Student: The target is minor capsid protein, with this sequence: MNANSPIPVFVLVHNVIVQETHNKSSPANSIYDDNQPTNHEINRVRVQPVNKKELSSQIPTIQGYNYILFIDRINSINQDNYLPQIDDTVIFDGQKHTITQISAVYSLEKEPHHWEVLLT

The starting binder is this nanobody: QVQLQESGGGLVQPGGSLRLSCAASGSHAGDTWWGWYRQAPGKQREPVAISGFMIEMLYAEPVKGRFTISRDNAQNKVYLQMNSLKPEDTAVYYCWLWFNNESEESWGQGTQVTVSS

This is the structural model for those sequences.
């Protein structure tokens, strides 16, 4: 019996920028964009298209996503240790995506094995 | 809950071919990652070829173009076709299956592949 196997690095060929939303409780949020947007670079991730036919029965209330972002706890490089949140923007390949759902996936340890982040 | 049984290993000359087979027993969810790892003597176990639901078939650099993974969902089997084998491919090869829904890995017992003149 072996311990958890992280997602192998050769699968994790993508990089993303996660922009924290400033719409939360900050009174300084505005459309003028004078706030300090916080960008978090996460490297060694996997952005994978979604087969909506197979997933629609599993996530019936969230039908507007097109990608799953996989972030591995061990092999992904998350310099800021920032866990993406619902409504954050993910920039991938020059395109902006909104996070609609985040799932922590567990294995044998208390810490998550990886995260699955649903993107528009 | 899932048990994996590899077969097809053996001794082969350089340039030869082998096809590894892995039979999975028990039920499994559709959201799985699957593939093959290997471990050479004195080395760490390393991934060789991996795929999964909505993931293309991915290969470690030393095996690209020579190895092909595939899956037969009806028979619940995973395969590794190994062509143009080299002495560096000598290792115990392990079938690997990971069930995302149950957060559990399954490993086979391993099958020895030896590439030698």
């Amino acid at each position: 019996m072996n311990a958890n196997s992280p997602i192998p690095v050769f699968v994790l060929v993508h990089n993303v920028i996660v922009q924290e939303t400033h719409n939360k409780s900050s009174p300084a949020n505005s459309i003028y964009d004078d706030n300090q947007p916080t960008n978090h670079e996460i490297n060694r991730v996997r952005v994978q298209p979604v087969n909506k036919k197979e997933l629609s029965s599993q996530i019936p209330t969230i039908q507007g996503y097109n990608y799953i972002l996989f972030i591995d706890r061990i092999n992904s490089i998350n310099q800021d240790n920032y866990l993406p949140q619902i409504d954050d923007t993910v920039i991938f390949d020059g395109q902006k995506h909104t996070i609609t759902q985040i799932s922590a996936v567990y294995s044998l340890e208390k810490e998550p094995h990886h995260w699955e982040v649903l993107l528009t | 809950q899932v048990q994996l049984q590899e077969s097809g290993g053996g001794l082969v000359q350089p340039g030869g071919s082998l096809r590894l087979s892995c039979a999975a027993s028990g039920s499994h969810a559709g959201d799985t990652w699957w593939g093959w790892y290997r471990q050479a003597p004195g080395k760490q176990r390393e991934p060789v070829a991996i795929s999964g639901f909505m993931i293309e078939m991915l290969y470690a650099e030393p095996v690209k173009g020579r190895f092909t993974i595939s899956r037969d969902n009806a028979q619940n089997k995973v395969y590794l076709q190994m062509n143009s084998l080299k002495p560096e491919d000598t290792a115990v090869y392990y079938c690997w299956l990971w069930f995302n829904n149950e957060s559990e890995e399954s490993w086979g017992q391993g099958t020895q592949v030896t590439v030698s003149s």

Tutor: All structures and binding outcomes here are computed predictions, not laboratory measurements.

Student: The first round changes a CDR2 glycine, whose contacts are unknown because the starting binder has no reliable placement. What's the likely effect of G52L?

Tutor: Likely a gain in binding. The binder now settles with L52 against target R46, probably because leucine offers a packing surface that glycine lacks. This becomes the template, the design that later mutations build on.

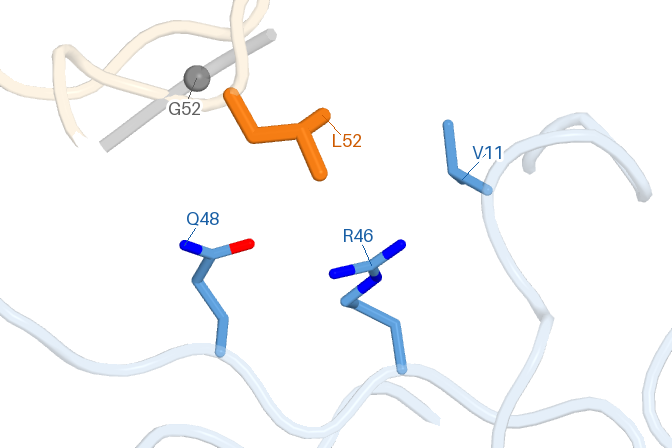
G52L with target V11, R46 and Q48, with the old residue in gray, the new in orange and the target's in blue. Dashes in these pictures mark polar contacts in a single prediction; the text counts only contacts that most of the models share.

Student: In CDR1, D31 lies against target L55 and S56, hydrogen-bonding to the latter, while F53 in CDR2 meets target Q48. Is D31E+F53E predicted to bind more strongly?

Tutor: No, it appears comparable. E31 only grazes target N51 and E53 has no lasting partner, though a new hydrogen bond from binder S103 to target H113 may compensate. The template stays.

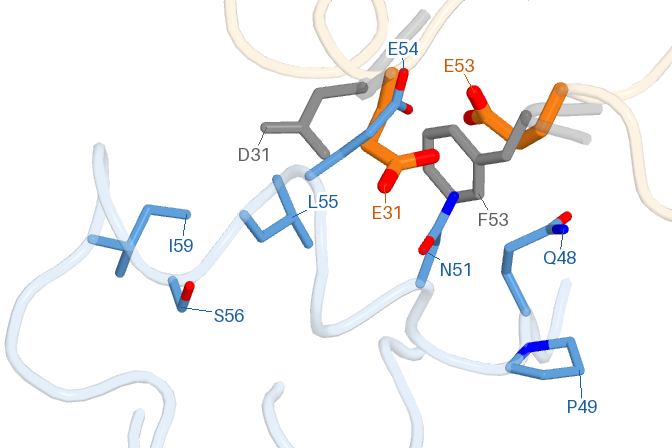
D31E+F53E with target Q48, N51, L55 and S56.

Student: In CDR2, I50 rests on target F10, and E56 forms a salt bridge with target R46. Does I50Y+E56Q leave affinity intact?

Tutor: No, predicted affinity drops sharply, and the binder loses its defined placement. Tyrosine may be too bulky, and glutamine cannot form the salt bridge, but this round cannot separate their effects.

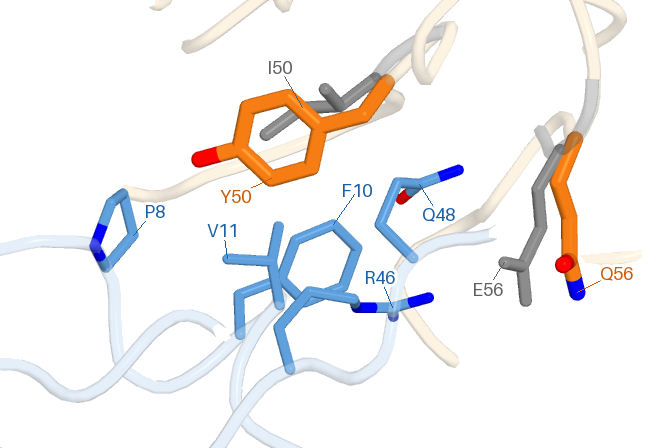
I50Y+E56Q with target P8, F10, V11, R46 and Q48.

Student: Tell me whether E56L alone, replacing that partner of target R46, leaves binding better or worse than the template's.

Tutor: Far worse in the prediction, again with no reliable placement. This suggests that the negative charge facing R46 helps anchor the binder.

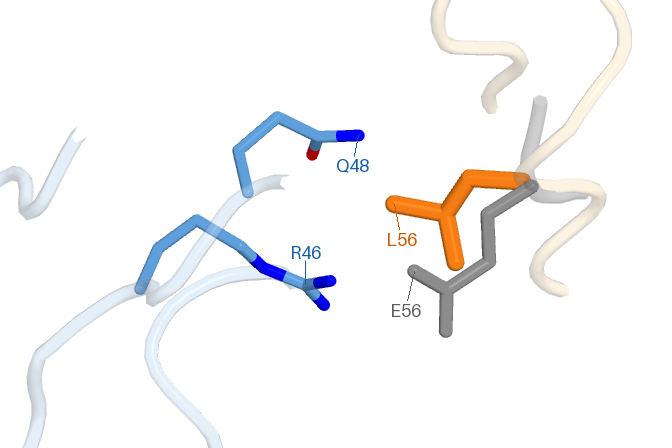
E56L with target R46 and Q48.

Student: S103 in CDR3 hydrogen-bonds to the backbone of target Y106. Is S103A likely to gain or lose affinity?

Tutor: Likely to gain. A103 sits against target H113, so a small nonpolar contact may be worth more here than the hydroxyl's bond. S103A joins the template.

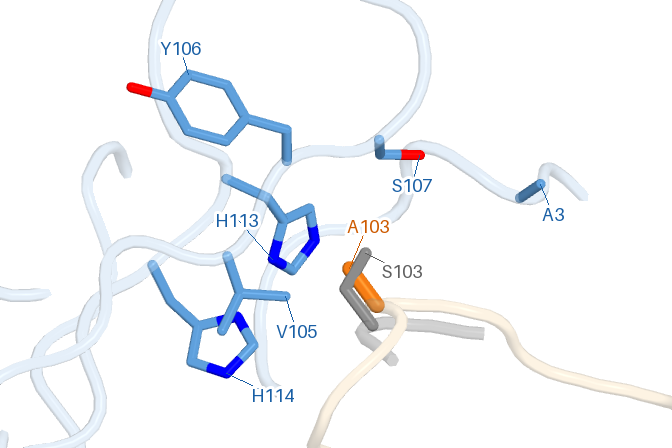
S103A with target Y106, S107 and H113.

Student: N100 in CDR3 touches target F70, and its backbone hydrogen-bonds to target H114. Will the target be bound less tightly after N100V?

Tutor: No, about equally tightly, as modelled. Valine meets target I59 and F70, and binder Q1 and E104 reach target M1, while binder I55 leaves target N51. The trade seems even, and the template keeps N100.

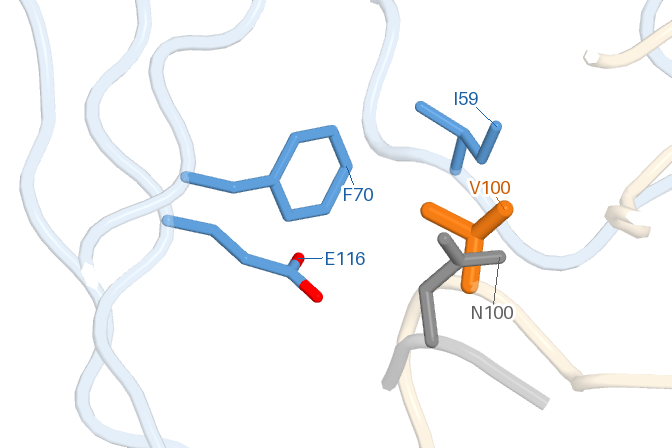
N100V with target I59, F70 and E116.

Student: Binder L52 leans on target R46. What's the likely effect of L52H?

Tutor: Likely a large loss in binding. Histidine touches and hydrogen-bonds to target Q48, but binder F53 loses Q48, and binder D31 loses target L55 and S56. The polar ring may unsettle packing that leucine supports.

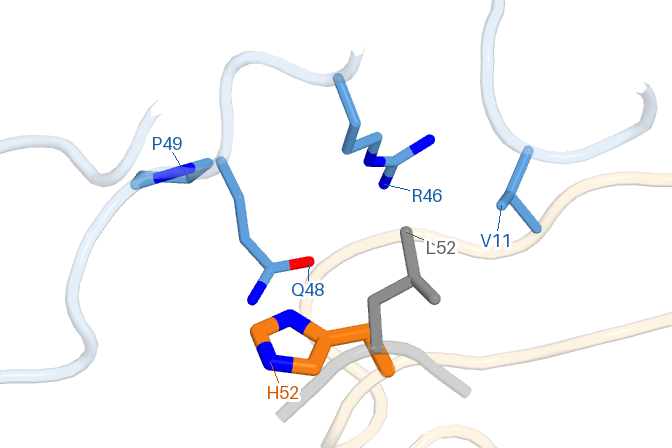
L52H with target V11, R46, Q48 and P49.

Student: M54 in CDR2 has no consistent contact with the target. Is M54E predicted to bind more strongly?

Tutor: Yes, it appears to, and it joins the template. The contacts don't readily explain why, since the new glutamate lies near the target's own E54, a like charge. Binder N100 trades its backbone bond to target H114 for a hydrogen bond to target E116, and binder D31 loses its contacts with target L55 and the S56 backbone.

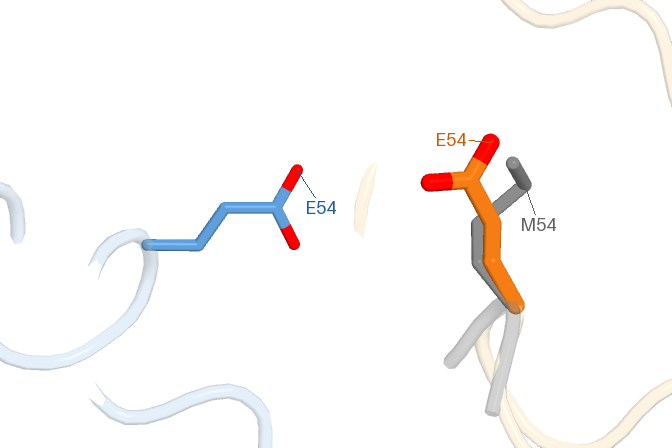
Binder M54E with target E54.

Student: G30 in CDR1 also lacks a regular partner. Does G30S leave affinity intact?

Tutor: Yes, predicted affinity is intact, probably because serine finds no partner either. The two E54 residues move apart without evident benefit, and the template keeps G30.

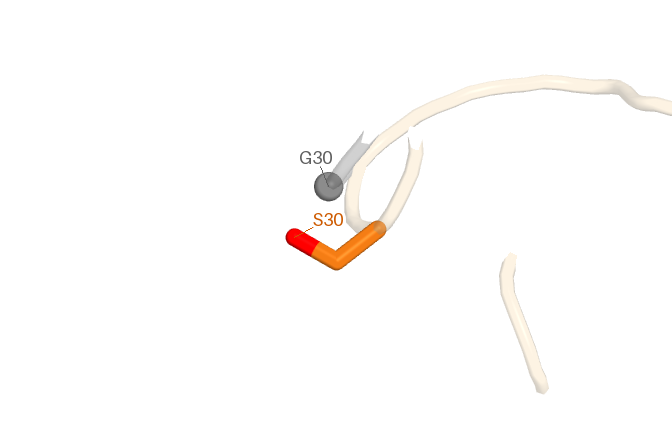
G30S, with no target residue near enough to draw.

Student: E105 in CDR3 hydrogen-bonds to target S5. Tell me whether E105L leaves binding better or worse.

Tutor: Much worse, by prediction. Leucine meets target V105, S107 and H113, with a backbone-to-backbone bond to target Y106, but the binder shifts toward target S5 and P8. Binder L52 loses target Q48, and I55 loses target P49 and V50. The new contacts apparently cannot replace the original arrangement.

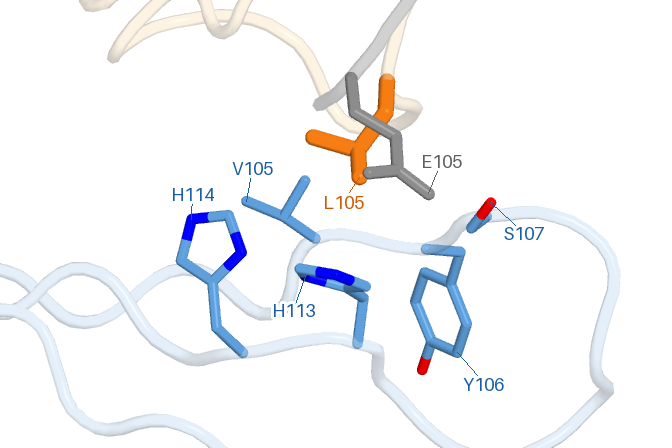
E105L with target V105, Y106, S107, H113 and H114.

Student: I55 in CDR2 nestles against target P49 and V50. Is I55D likely to gain or lose affinity?

Tutor: Likely to lose. Aspartate makes no stable contact, and binder L52 slips off target Q48, although it and I50 gain target V11. A charge probably suits the nonpolar P49 and V50 poorly.

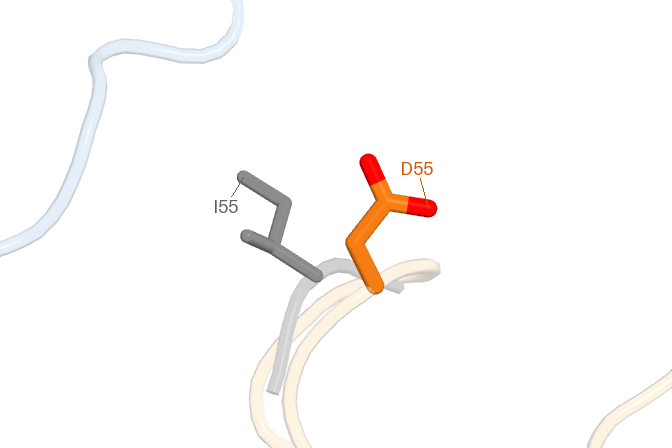
I55D, with no target residue near enough to draw.

Student: Binder N100 now touches target F70 and E116, hydrogen-bonding to the latter. Will the target be bound less tightly after N100P?

Tutor: No, the prediction is about equally tight. Proline keeps F70 and regains the backbone bond to target H114, so the E116 bond seems dispensable. The template is unchanged.

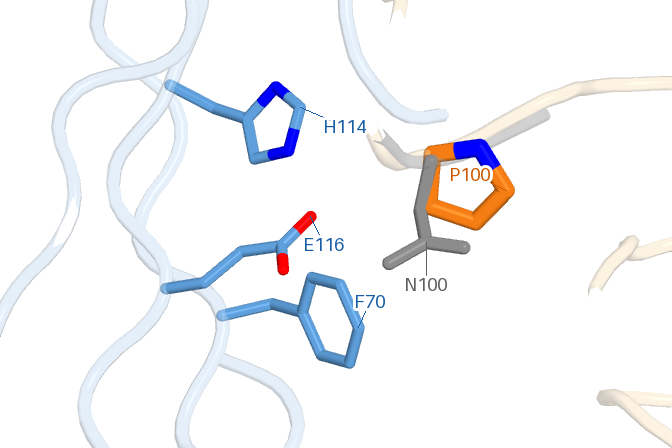
N100P with target F70, H114 and E116.

Student: Y59 in CDR2 just brushes target F10. What's the likely effect of Y59K?

Tutor: Likely a large loss in binding. Lysine also brushes F10, so that contact doesn't explain it. Binder I55 and E56 leave target P49, while binder P47 and I50 gain target P8. Perhaps tyrosine helps hold CDR2 in position.

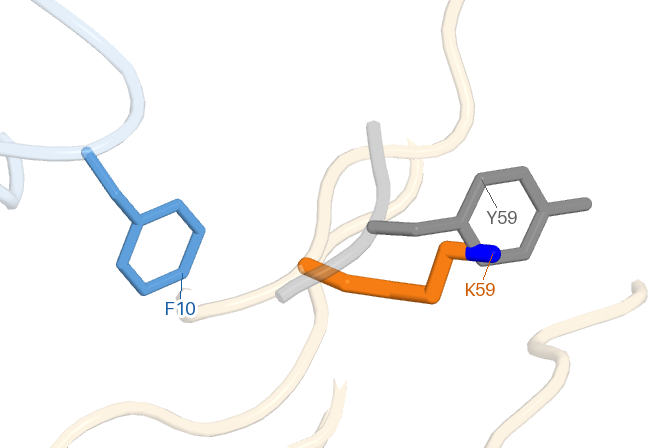
Y59K with target F10.

Student: Returning to binder I55, on target P49 and V50, is I55T predicted to bind more strongly?

Tutor: No, it appears comparable. Threonine hydrogen-bonds to target Q48 and the P49 backbone, and touches target N51. Unlike aspartate, it seems to repay the lost packing. The template keeps I55.

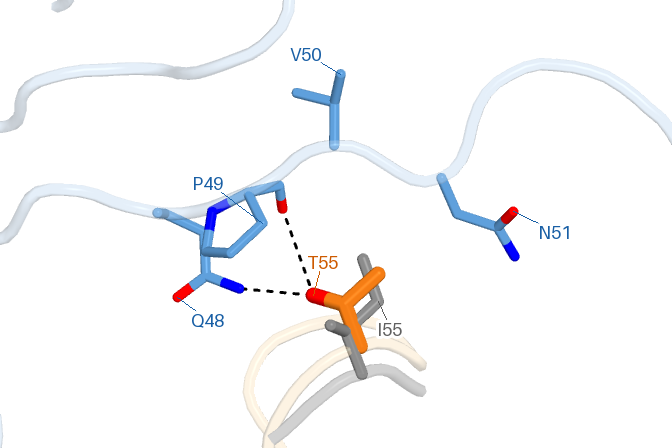
I55T with target Q48, P49, V50 and N51.

Student: W33 in CDR1 presses against target I7, V11 and F70. Does W33V leave affinity intact?

Tutor: No, expected affinity falls steeply, and no dependable binding arrangement remains. Valine is hydrophobic too, but probably too small to span those residues.

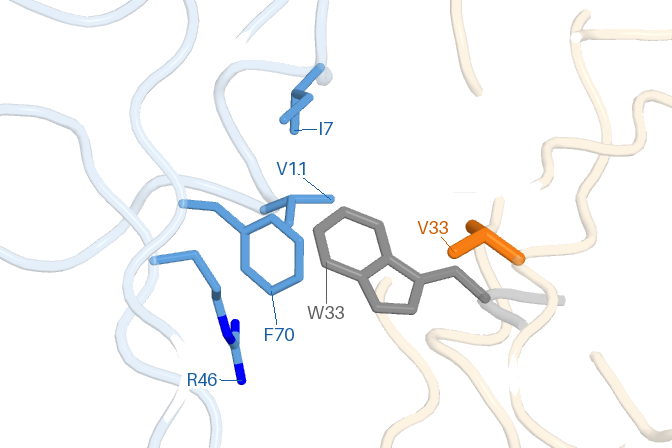
W33V with target I7, V11, R46 and F70.

Student: L58 in CDR2 contacts target F10, V11 and R46. Tell me whether L58I leaves binding better or worse.

Tutor: Neither; predicted binding looks about equal. Isoleucine keeps F10 and V11, suggesting that this position's R46 contact matters little. L58 stays.

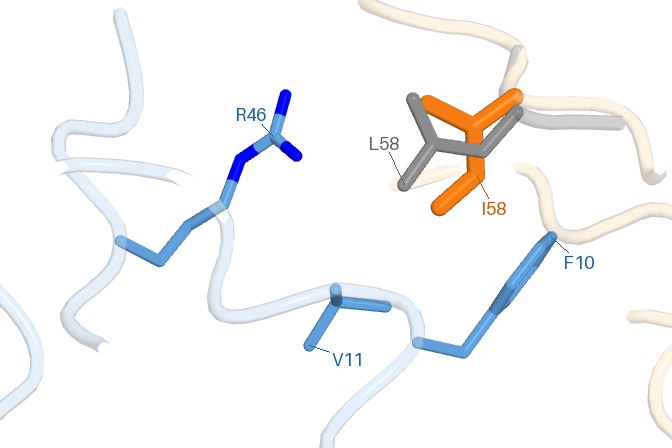
L58I with target F10, V11 and R46.

Student: Is L58V, which shortens that same side chain, likely to gain or lose affinity?

Tutor: Likely neither; affinity probably holds. Valine keeps only target F10, and binder L52 loses target Q48. Binder W33 gains a hydrogen bond to Q48 and binder A60 reaches F10, which may compensate. Again L58 stays.

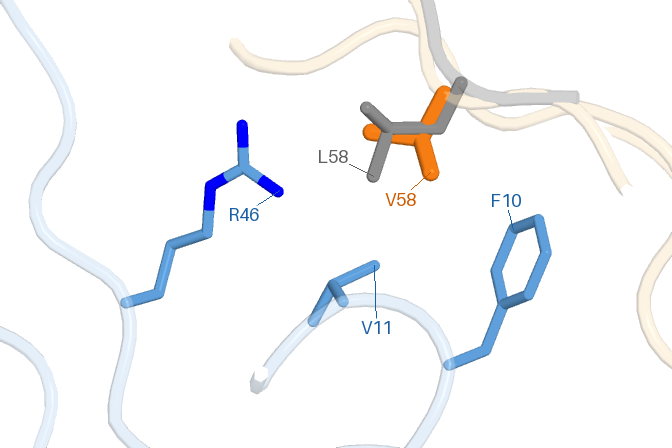
L58V with target F10, V11 and R46.

Student: Binder E56 pairs with target R46 and touches target P49, while W98 in CDR3 lies against target I7, F70 and H114. Will the target be bound less tightly after E56D+W98F?

Tutor: No, more tightly, according to the prediction, so both enter the template. D56 keeps the salt bridge and hydrogen-bonds to target Q48, while F98 meets target I7 and H113. Binder L52 gains target V11, N100 regains its backbone bond to target H114, and the two E54 residues separate. The smaller side chains may fit more snugly, but neither mutation can be credited alone.

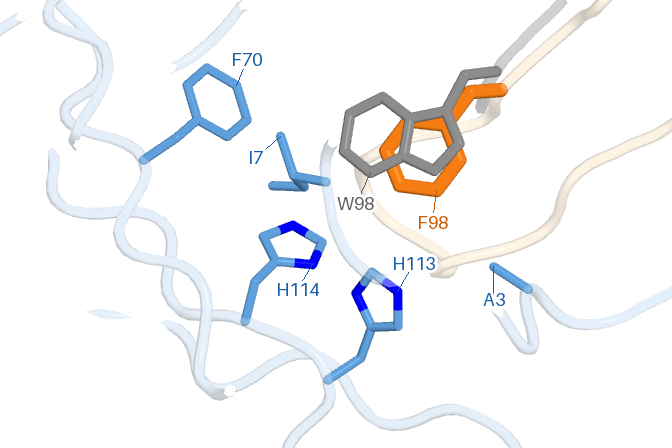
W98F with target A3, I7, F70, H113 and H114.

Student: Which design comes out best overall?

Tutor: The one carrying G52L+M54E+E56D+W98F+S103A. It is predicted to bind far better than the start, with a confidently modelled interface: QVQLQESGGGLVQPGGSLRLSCAASGSHAGDTWWGWYRQAPGKQREPVAISLFEIDMLYAEPVKGRFTISRDNAQNKVYLQMNSLKPEDTAVYYCWLFFNNEAEESWGQGTQVTVSS

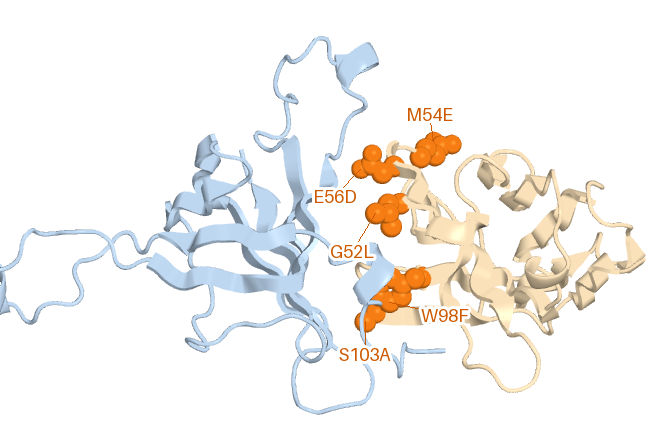
The final complex, with the target pale blue, the binder pale orange and the mutated side chains as orange spheres.

Student: What does this target want from a binder?

Tutor: The predictions favor hydrophobic cover for target I7, F10, V11 and F70, provided by the large ring of binder W33 along with I50, L58 and F98. Around target R46 and Q48, they favor leucine at binder position 52 and an acidic side chain at 56, and against target H113, alanine at 103. Glutamate at 54 is also favored, for unclear reasons.

Binder position 58 tolerates isoleucine or valine, 100 accepts valine or proline, and 55 accepts threonine but not aspartate. The predictions argue against removing the charge at 56, shrinking W33 to valine, or introducing L52H, Y59K or E105L. Those last three all gain new contacts, yet lose established CDR2 packing and are expected to bind far more weakly.